# Side-chain replacements in a minibinder against a Bacillota cupin

The target was a quercetin dioxygenase-like cupin family protein from Bacillota.

Target sequence: MKIFRFDKEVGEKVKKYNSDLAIYTRIIKTSEPSVLGCMYIEPNGVVGYHEAPVSQLFLVVQGEGWVTGEDRKRIFVKRGEGVFWEKGEWHESGSDKGMTAIVIQSETLNPESFMKIKATE

Starting binder sequence: RRDRDVSAETLEELAEIARELADGYDGGISVVVVELGDRAYVFILDKNDDRYFVFADGQFRELAR

Predicted complex (target, then binder):
């Protein structure tokens, strides 16, 4: 499991059109077939421990919660952080107060191409 | 112009910026976050089906092309 940042503090100023209004972060680009979803984890919700059938990027876009890899050690995550699980990796997620994530699943994902890694320890 | 609600014009401008940042692929998914003030707009471009999505204001929705 790896955790990445895509919050505005690691972002870049928009230079085109209205260059004074926005900051952007690039998260991922893939040319491979991919599945896109939005996961709403309700307060006290858990997505139970299971194996990733393919590589998965879990982008926290609202709220906060926790994620695990195979060791089931809970790591805190919040809006502006993305979690990467490799194909075959057992993982879990949940939230006490509610969390929304954009989920991208593909055979190959390279989140390190754009995003800065966050210490997972 | 409108009080902190995203105008259709502002959203269209941000979406155009996201499309420019996501170019260069024949298929697949591109994800770009654009922040304006205290709001974050997560744009998702699915070139496999020629579909565009945004997450903003607690909602995930498809954009018109």
């Amino acid at each position: 499991m790896k955790i990445f940042r895509f919050d505005k503090e690691v972002g870049e100023k928009v230079k085109k059109y209205n260059s004074d209004l926005a900051i952007y972060t690039r998260i991922i680009k893939t040319s491979e077939p991919s599945v896109l979803g939005c996961m709403y984890i309700e307060p006290n919700g858990v997505v139970g421990y299971h194996e990733a059938p393919v590589s998965q990027l879990f982008l926290v876009v609202q709220g906060e919660g926790w994620v695990t890899g195979e060791d089931r050690k809970r790591i805190f995550v919040k809006r502006g952080e993305g979690v990467f699980w490799e194909k075959g990796e057992w993982h879990e997620s949940g939230s006490d107060k509610g969390m929304t994530a954009i989920v991208i699943q593909s055979e190959t994902l390279n989140p390190e191409s754009f995003m800065k890694i966050k210490a997972t320890e | 112009r409108r009080d902190r609600d995203v105008s259709a014009e502002t959203l269209e401008e941000l979406a155009e910026i996201a499309r420019e940042l996501a170019d260069g692929y024949d298929g697949g998914i591109s994800v770009v976050v654009v922040e304006l003030g205290d709001r974050a707009y997560v744009f998702i471009l699915d070139k496999n089906d020629d579909r565009y999505f945004v997450f903003a204001d607690g909602q995930f929705r498809e954009l018109a092309r």

Nothing was measured in the lab: the structures were predicted, and each effect was judged by a computed interface score.

## V to D at position 34

Binder V34, in the first strand, lay at the edge of contact with target A22, I23 and Y24. The mutant with D here was predicted to bind more weakly, and the starting design remained the current lead. No reliable bound structure emerged. Aspartate is a poor strand former, so it may have unsettled the stretch that paired with the target's backbone.

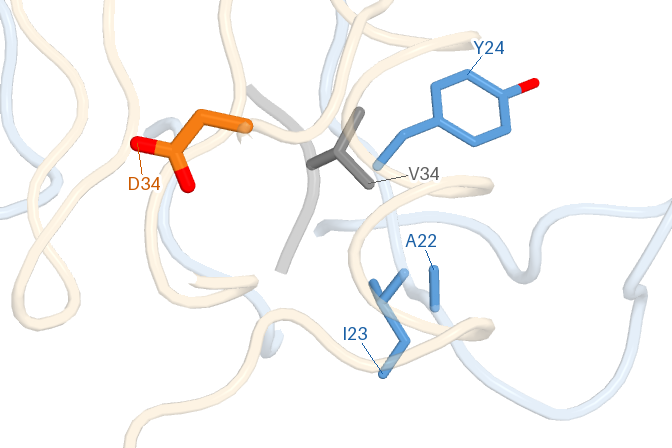
V to D at binder position 34, with the old side chain in gray, the new one in orange and target A22, I23 and Y24 in blue. In every panel, a dashed line is a polar contact in that particular model; the description keeps to bonds found in a majority of the models.

## S to D at position 30 and V to P at position 32

In the same binder strand, S30 grazed target I28 and K29, while V32 rested against target Y24. The calculation disfavored the double replacement, and it was dropped. The mutant could not be placed with confidence. Proline lacks a backbone NH and distorts strands, which made it a plausible cause, although neither change was tested alone.

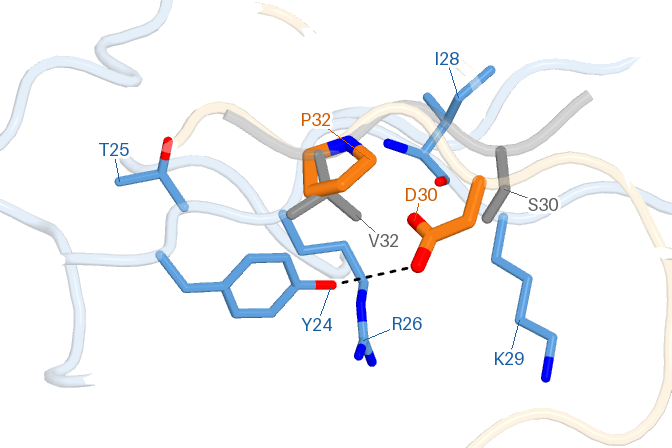
S to D at binder position 30 and V to P at 32, with target Y24, T25, R26, I28 and K29.

## V to A at position 33

Binder V33 touched target F6 and I27 and formed a backbone hydrogen bond with target T25. With A in its place, the binder was predicted to bind more tightly and became the current lead. A33 kept the F6 contact and the T25 bond, and binder I29 gained a hydrogen bond to target T30. The smaller side chain may have let the paired strands settle together more comfortably.

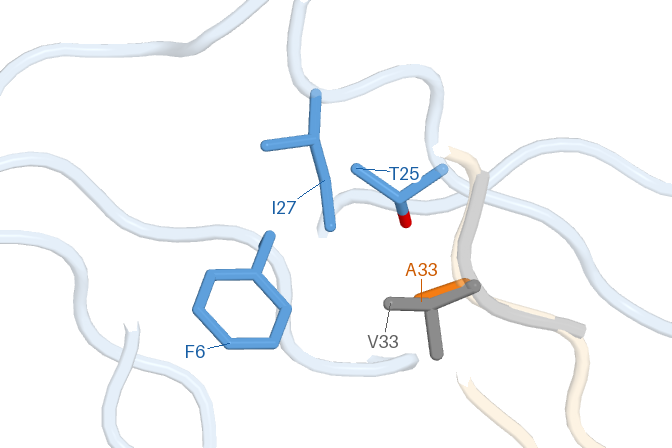
V to A at binder position 33, beside target F6, T25 and I27.

## E to Q at position 13

E13, on the binder's helix, had no lasting contact with the target. Replacing it with Q left the score essentially unchanged, so the current lead stood. Q13 found no steady partner either, suggesting that this charge mattered little to the interface.

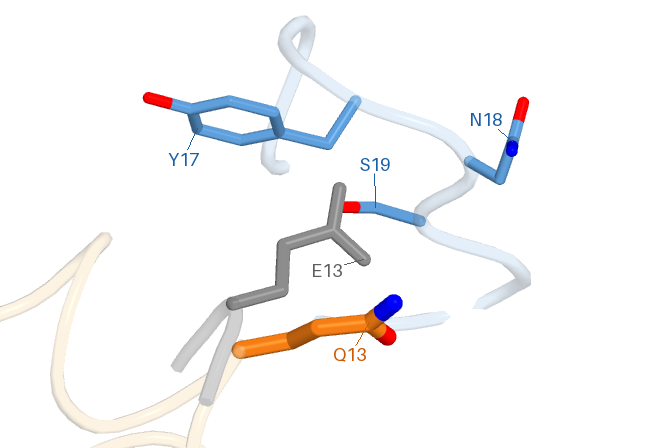
E to Q at binder position 13, shown with target Y17, N18 and S19.

## I to T at position 29, E to L at 35 and F to S at 53

Binder I29 and E35 held opposite ends of the first strand, pairing with the backbones of target T30 and I23 and touching target S34 and K8, respectively. Binder F53, in the third strand, contacted target L36. This mutant was far inferior by the score and was discarded. Its placement was uncertain. Trading two hydrophobic side chains for small polar ones probably cost packing, but the three effects could not be separated.

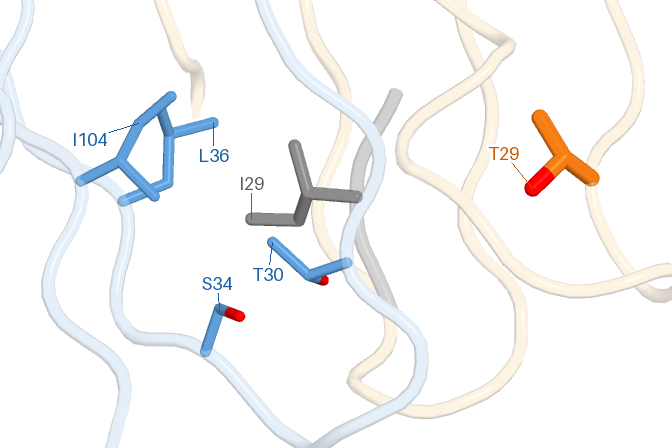
I to T at binder position 29, with target T30, S34, L36 and I104.

## L to M at position 14, V to L at 31 and F to L at 60

The binder's helical L14 had no regular target partner. Its V31 both paired with and packed against target I27 and I28, and its fourth-strand F60 lay on target L36, C38 and I102. Together the replacements were predicted to impair binding severely, and none was kept. There was no dependable complex to explain why. All three preserved hydrophobic character, so side-chain shape probably mattered at one or more of these sites.

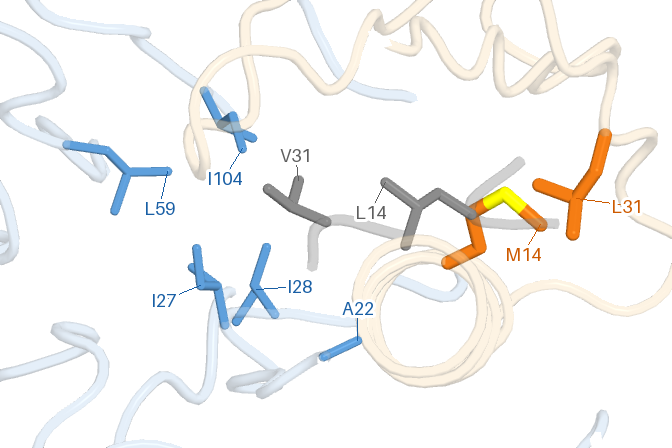
V to L at binder position 31 and L to M at 14, with target A22, I27, I28, L59 and I104.

## V to I at position 34, E to P at 35 and F to V at 55

Binder V34 brushed target I23 and Y24, and binder E35 touched target K8 while pairing with I23. In the binder's third strand, F55 covered target V61, Q62 and T100. The result was a much poorer predicted binder, leaving the current lead in place. No trustworthy binding mode was found. Proline could have broken the backbone pairing, and valine may have been too short to fill in for the aromatic ring.

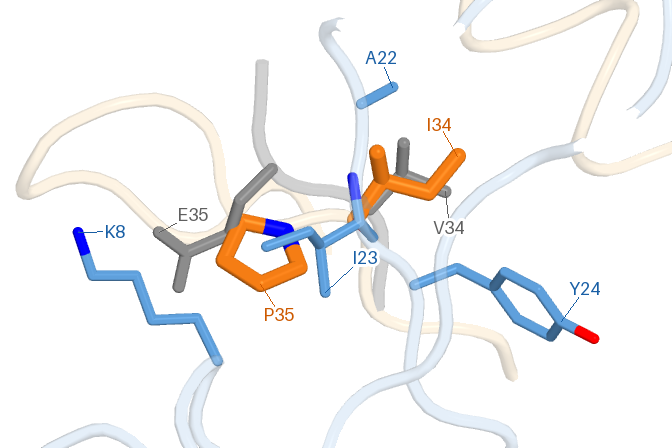
E to P at binder position 35 and V to I at 34, near target K8, A22, I23 and Y24.

## E to N at position 35 and I to V at position 44

Binder E35 contacted target K8 and I23, and binder I44, in the second strand, leaned on target L36. Shortening both side chains was favored by the calculation, and this mutant became the current lead. N35 and V44 kept the same partners. The backbone of binder G37 gained a hydrogen bond to target K8, while binder I29 lost its extra bond to target T30. A small adjustment in fit may have helped, but neither replacement could be credited individually.

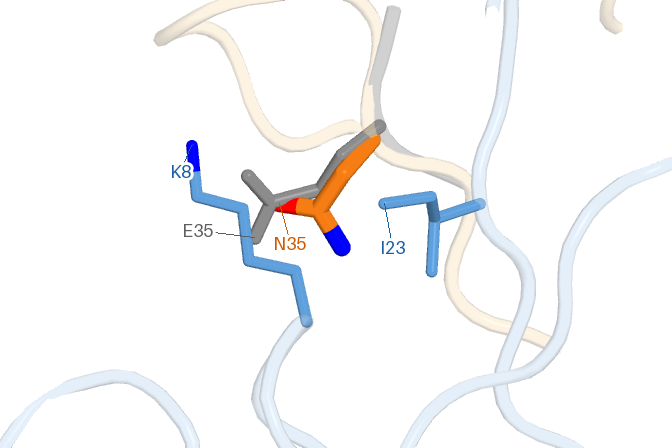
E to N at binder position 35, with target K8 and I23.

## Y to T at position 25

The binder loop residue Y25 lay against target K29 and T30 and hydrogen-bonded to the backbones of target T30 and S31. The T mutant scored about the same and was not adopted. T25 only skimmed K29, and binder V32 lost its packing on target Y24 and R26, though binder I29 regained its extra bond to T30. The tyrosine's contacts were apparently dispensable or readily compensated.

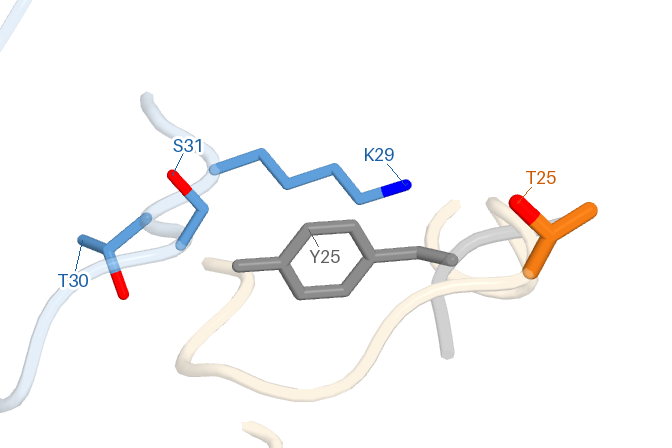
Y to T at binder position 25, alongside target K29, T30 and S31.

## D to Y at position 23

Binder D23, near the end of the helix, made only glancing contact with target K29. Introducing Y made no appreciable difference to predicted binding, and D was retained. The ring scarcely reached K29 either, so its added bulk probably buried little new surface.

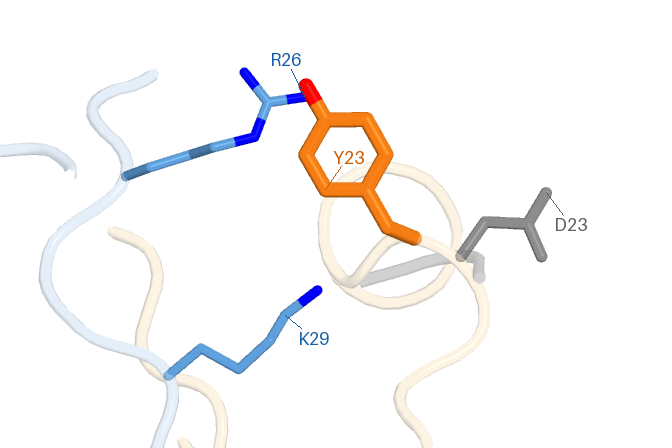
D to Y at binder position 23, with target R26 and K29.

## V to I at position 31, V to Y at 32 and A to I at 40

Binder V31 sat against target I27 and I28, and binder V32 against target Y24 and R26. A40, in the binder's second strand, made no consistent contact. The triple mutant was superior by the score and took over as the current lead.

I31 kept its backbone pairing and extended its packing to target L36 and I104. Y32 added a hydrogen bond to target R26, and I40 reached target F6, V61 and R79. Binder E20 also gained contacts with target V14 and K15, while losing a salt bridge to target K16. Fuller coverage of hydrophobic surface was a likely explanation, although each replacement's share was unknown.

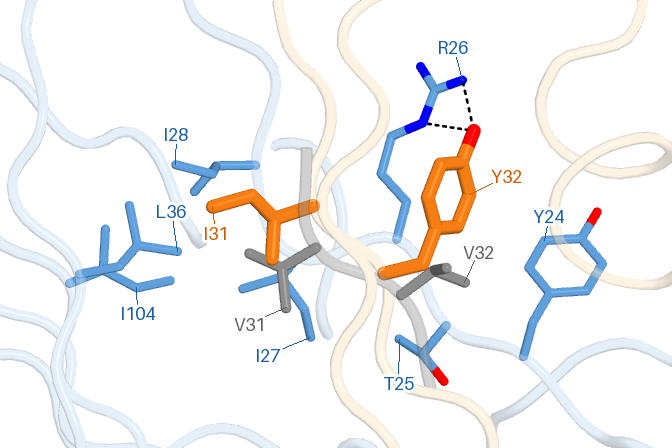
V to I at binder position 31 and V to Y at 32, with target Y24 through I28, L36 and I104.

## I to E at position 17

From the binder's helix, I17 packed against target V14 and Y17. Placing E here was predicted to weaken binding, so I17 stayed. E17 still touched V14 and hydrogen-bonded to the backbones of target K15 and K16, but it lost Y17. Binder E20 gave up V14 and K15 for a salt bridge with K16. The new polar contacts seemingly did not repay the cost of putting a charge on a hydrophobic patch.

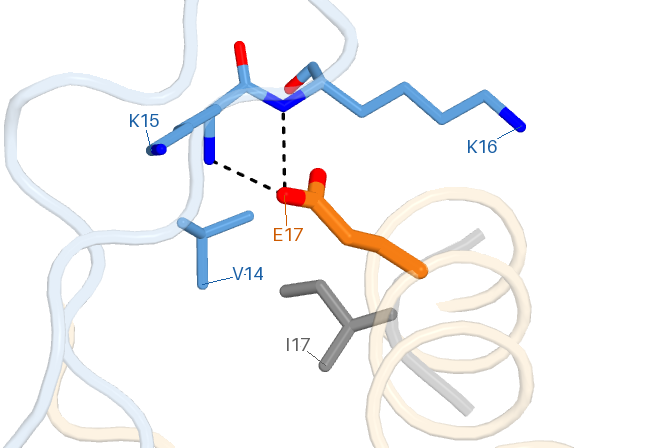
I to E at binder position 17, with target V14, K15 and K16.

## N to E at position 35

Binder N35 hydrogen-bonded to the backbone of target F6, touched target K8 and paired with target I23. Restoring the original E was predicted to improve binding, and this mutant became the current lead. E35 kept K8 and I23 and formed a salt bridge with target R79, although the F6 bond and binder Y32's bond to target R26 disappeared.

The longer, charged side chain probably gained through that bridge, which E35 had not made in the starting design. The earlier gain with N might therefore have reflected different surroundings or the accompanying replacement at position 44.

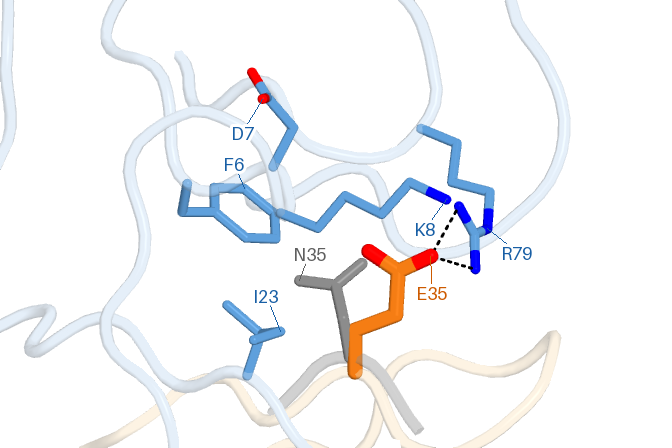
N to E at binder position 35, among target F6, D7, K8, I23 and R79.

## I to E at position 17, L to V at 36 and D to R at 38

Binder I17 rested on target V14 and Y17, and binder L36 on target A22. The backbone of the binder's loop residue D38 hydrogen-bonded to target R79. The calculation strongly disfavored this combination, and it was set aside. V36 still met A22, but E17 touched only target K16, and R38 hardly contacted R79. Lost hydrophobic packing and repulsion between the arginines could both have contributed.

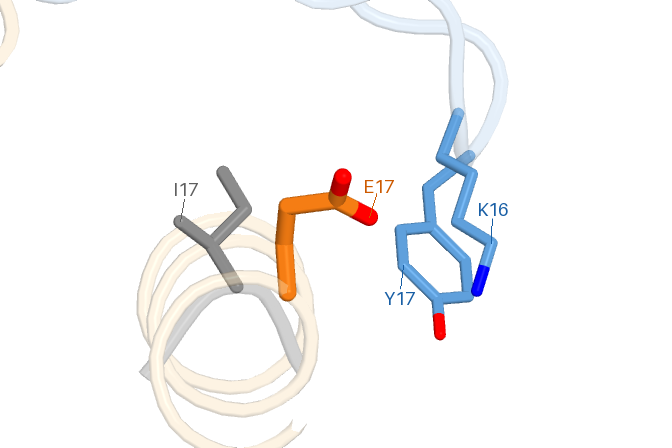
I to E at binder position 17, shown with target K16 and Y17.

## I to E at position 17 and L to V at position 36

This mutant left binder D38 intact, changing only I17, which faced target V14 and Y17, and L36, which faced target A22. It was predicted to bind far more weakly than the current lead and was rejected. V36 retained A22, while E17 contacted target V14 and K16 but not Y17. A large loss thus did not require R38, which pointed toward the two remaining replacements.

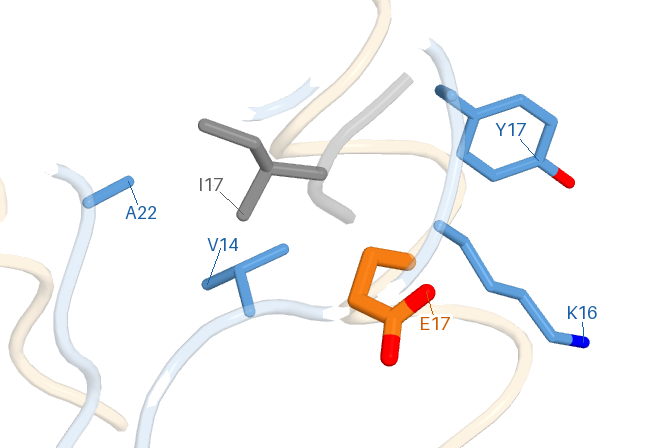
I to E at binder position 17, with target V14, K16, Y17 and A22.

## I to E at position 17 in the E35 background

Binder I17, the partner of target V14 and Y17, was replaced alone, now with E at binder position 35. The mutant was markedly inferior by the score, and the current lead was kept. E17 touched target V14, K16 and Y17 and bonded to the K16 backbone, yet binder E20 again lost its hold on target V14 and K15.

This replacement was enough by itself to cause a large predicted loss. Since the Y17 contact survived here, the likelier causes were the cost of stripping water from a carboxylate and the disturbance of E20, seen in every E17 mutant.

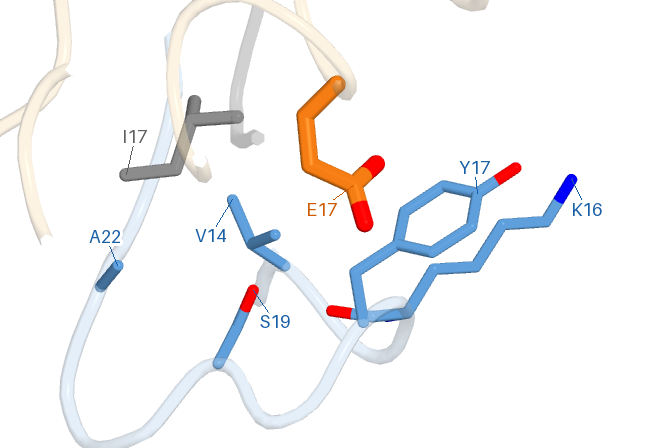
I to E at binder position 17, near target V14, K16, Y17, S19 and A22.

## L to V at position 36 and D to R at position 38

Binder L36 touched target A22, and the backbone of binder D38 bonded to target R79. Replacing both while preserving I17 gave a poorer predicted binder, which was not carried forward. Both interactions persisted, so the contacts did not explain the decline. A positive charge in place of a negative one near R79 was one possible cause.

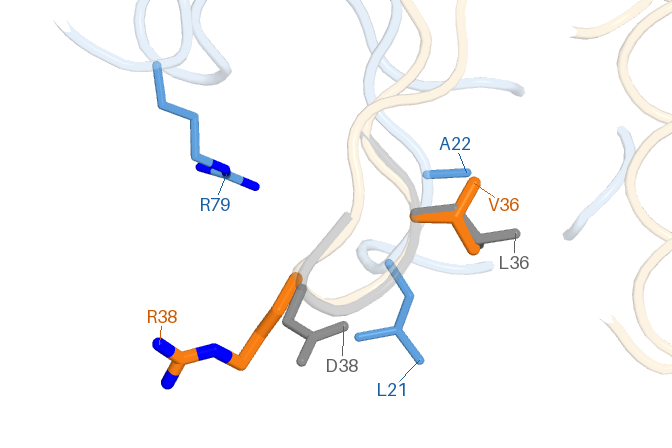
L to V at binder position 36 and D to R at 38, with target L21, A22 and R79.

## Y to D at position 25 and D to R at position 38

In the current lead, Y25 no longer had a stable target contact, while D38 held its backbone bond to target R79. This pair of replacements was predicted to impair binding and was dropped. D25 formed a salt bridge with target R26, and R38 kept the backbone bond. Repulsion from R79 would fit every mutant carrying R38, but that replacement was never tested alone.

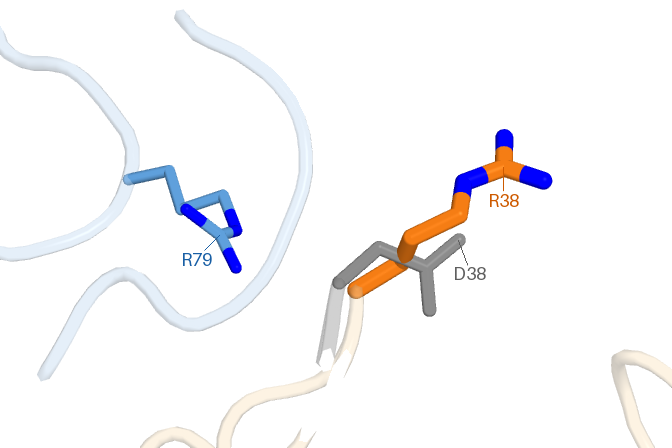
D to R at binder position 38, beside target R79.

## The resulting design and what the predictions favored

The best design was the mutant that restored E at position 35, and it was predicted to bind far more tightly than the starting binder. It carried V to I at position 31, V to Y at 32, V to A at 33, A to I at 40 and I to V at 44.

Final binder sequence: RRDRDVSAETLEELAEIARELADGYDGGISIYAVELGDRIYVFVLDKNDDRYFVFADGQFRELAR

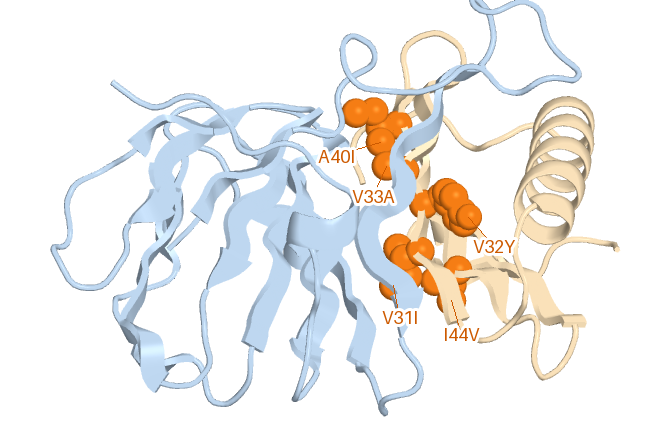
The whole final complex, with the target in pale blue, the binder in pale orange and the side chains that differ from the start as orange spheres.

The confidently modelled interface centered on the binder's first strand, where positions 29, 31, 33 and 35 paired with the target backbone between I23 and T30. Here the predictions favored a small alanine at 33, facing target F6 and I27, and, in the final context, a glutamate at 35 that reached target R79. As a group, they also favored isoleucine at 31 against target I27, I28, L36 and I104, tyrosine at 32 over target Y24 and R26, and isoleucine at 40 against target F6 and V61.

Hydrophobic side chains flanked this strand. On the binder's helix, I17 covered target V14 and Y17 and L21 met target Y24, while the polar E20 bonded to the backbone of target K15 and K16. On the binder's sheet, V42, F55 and F60 together covered target L36, C38 and I102. The replacements tried singly at binder positions 13, 23 and 25 made little difference.

The calculations argued most directly against an acidic residue at binder position 17 or 34. With less certainty, because the replacements came in groups, they also disfavored proline in the pairing strand, smaller residues in place of binder F53, F55 and F60, and arginine at binder position 38 beside target R79.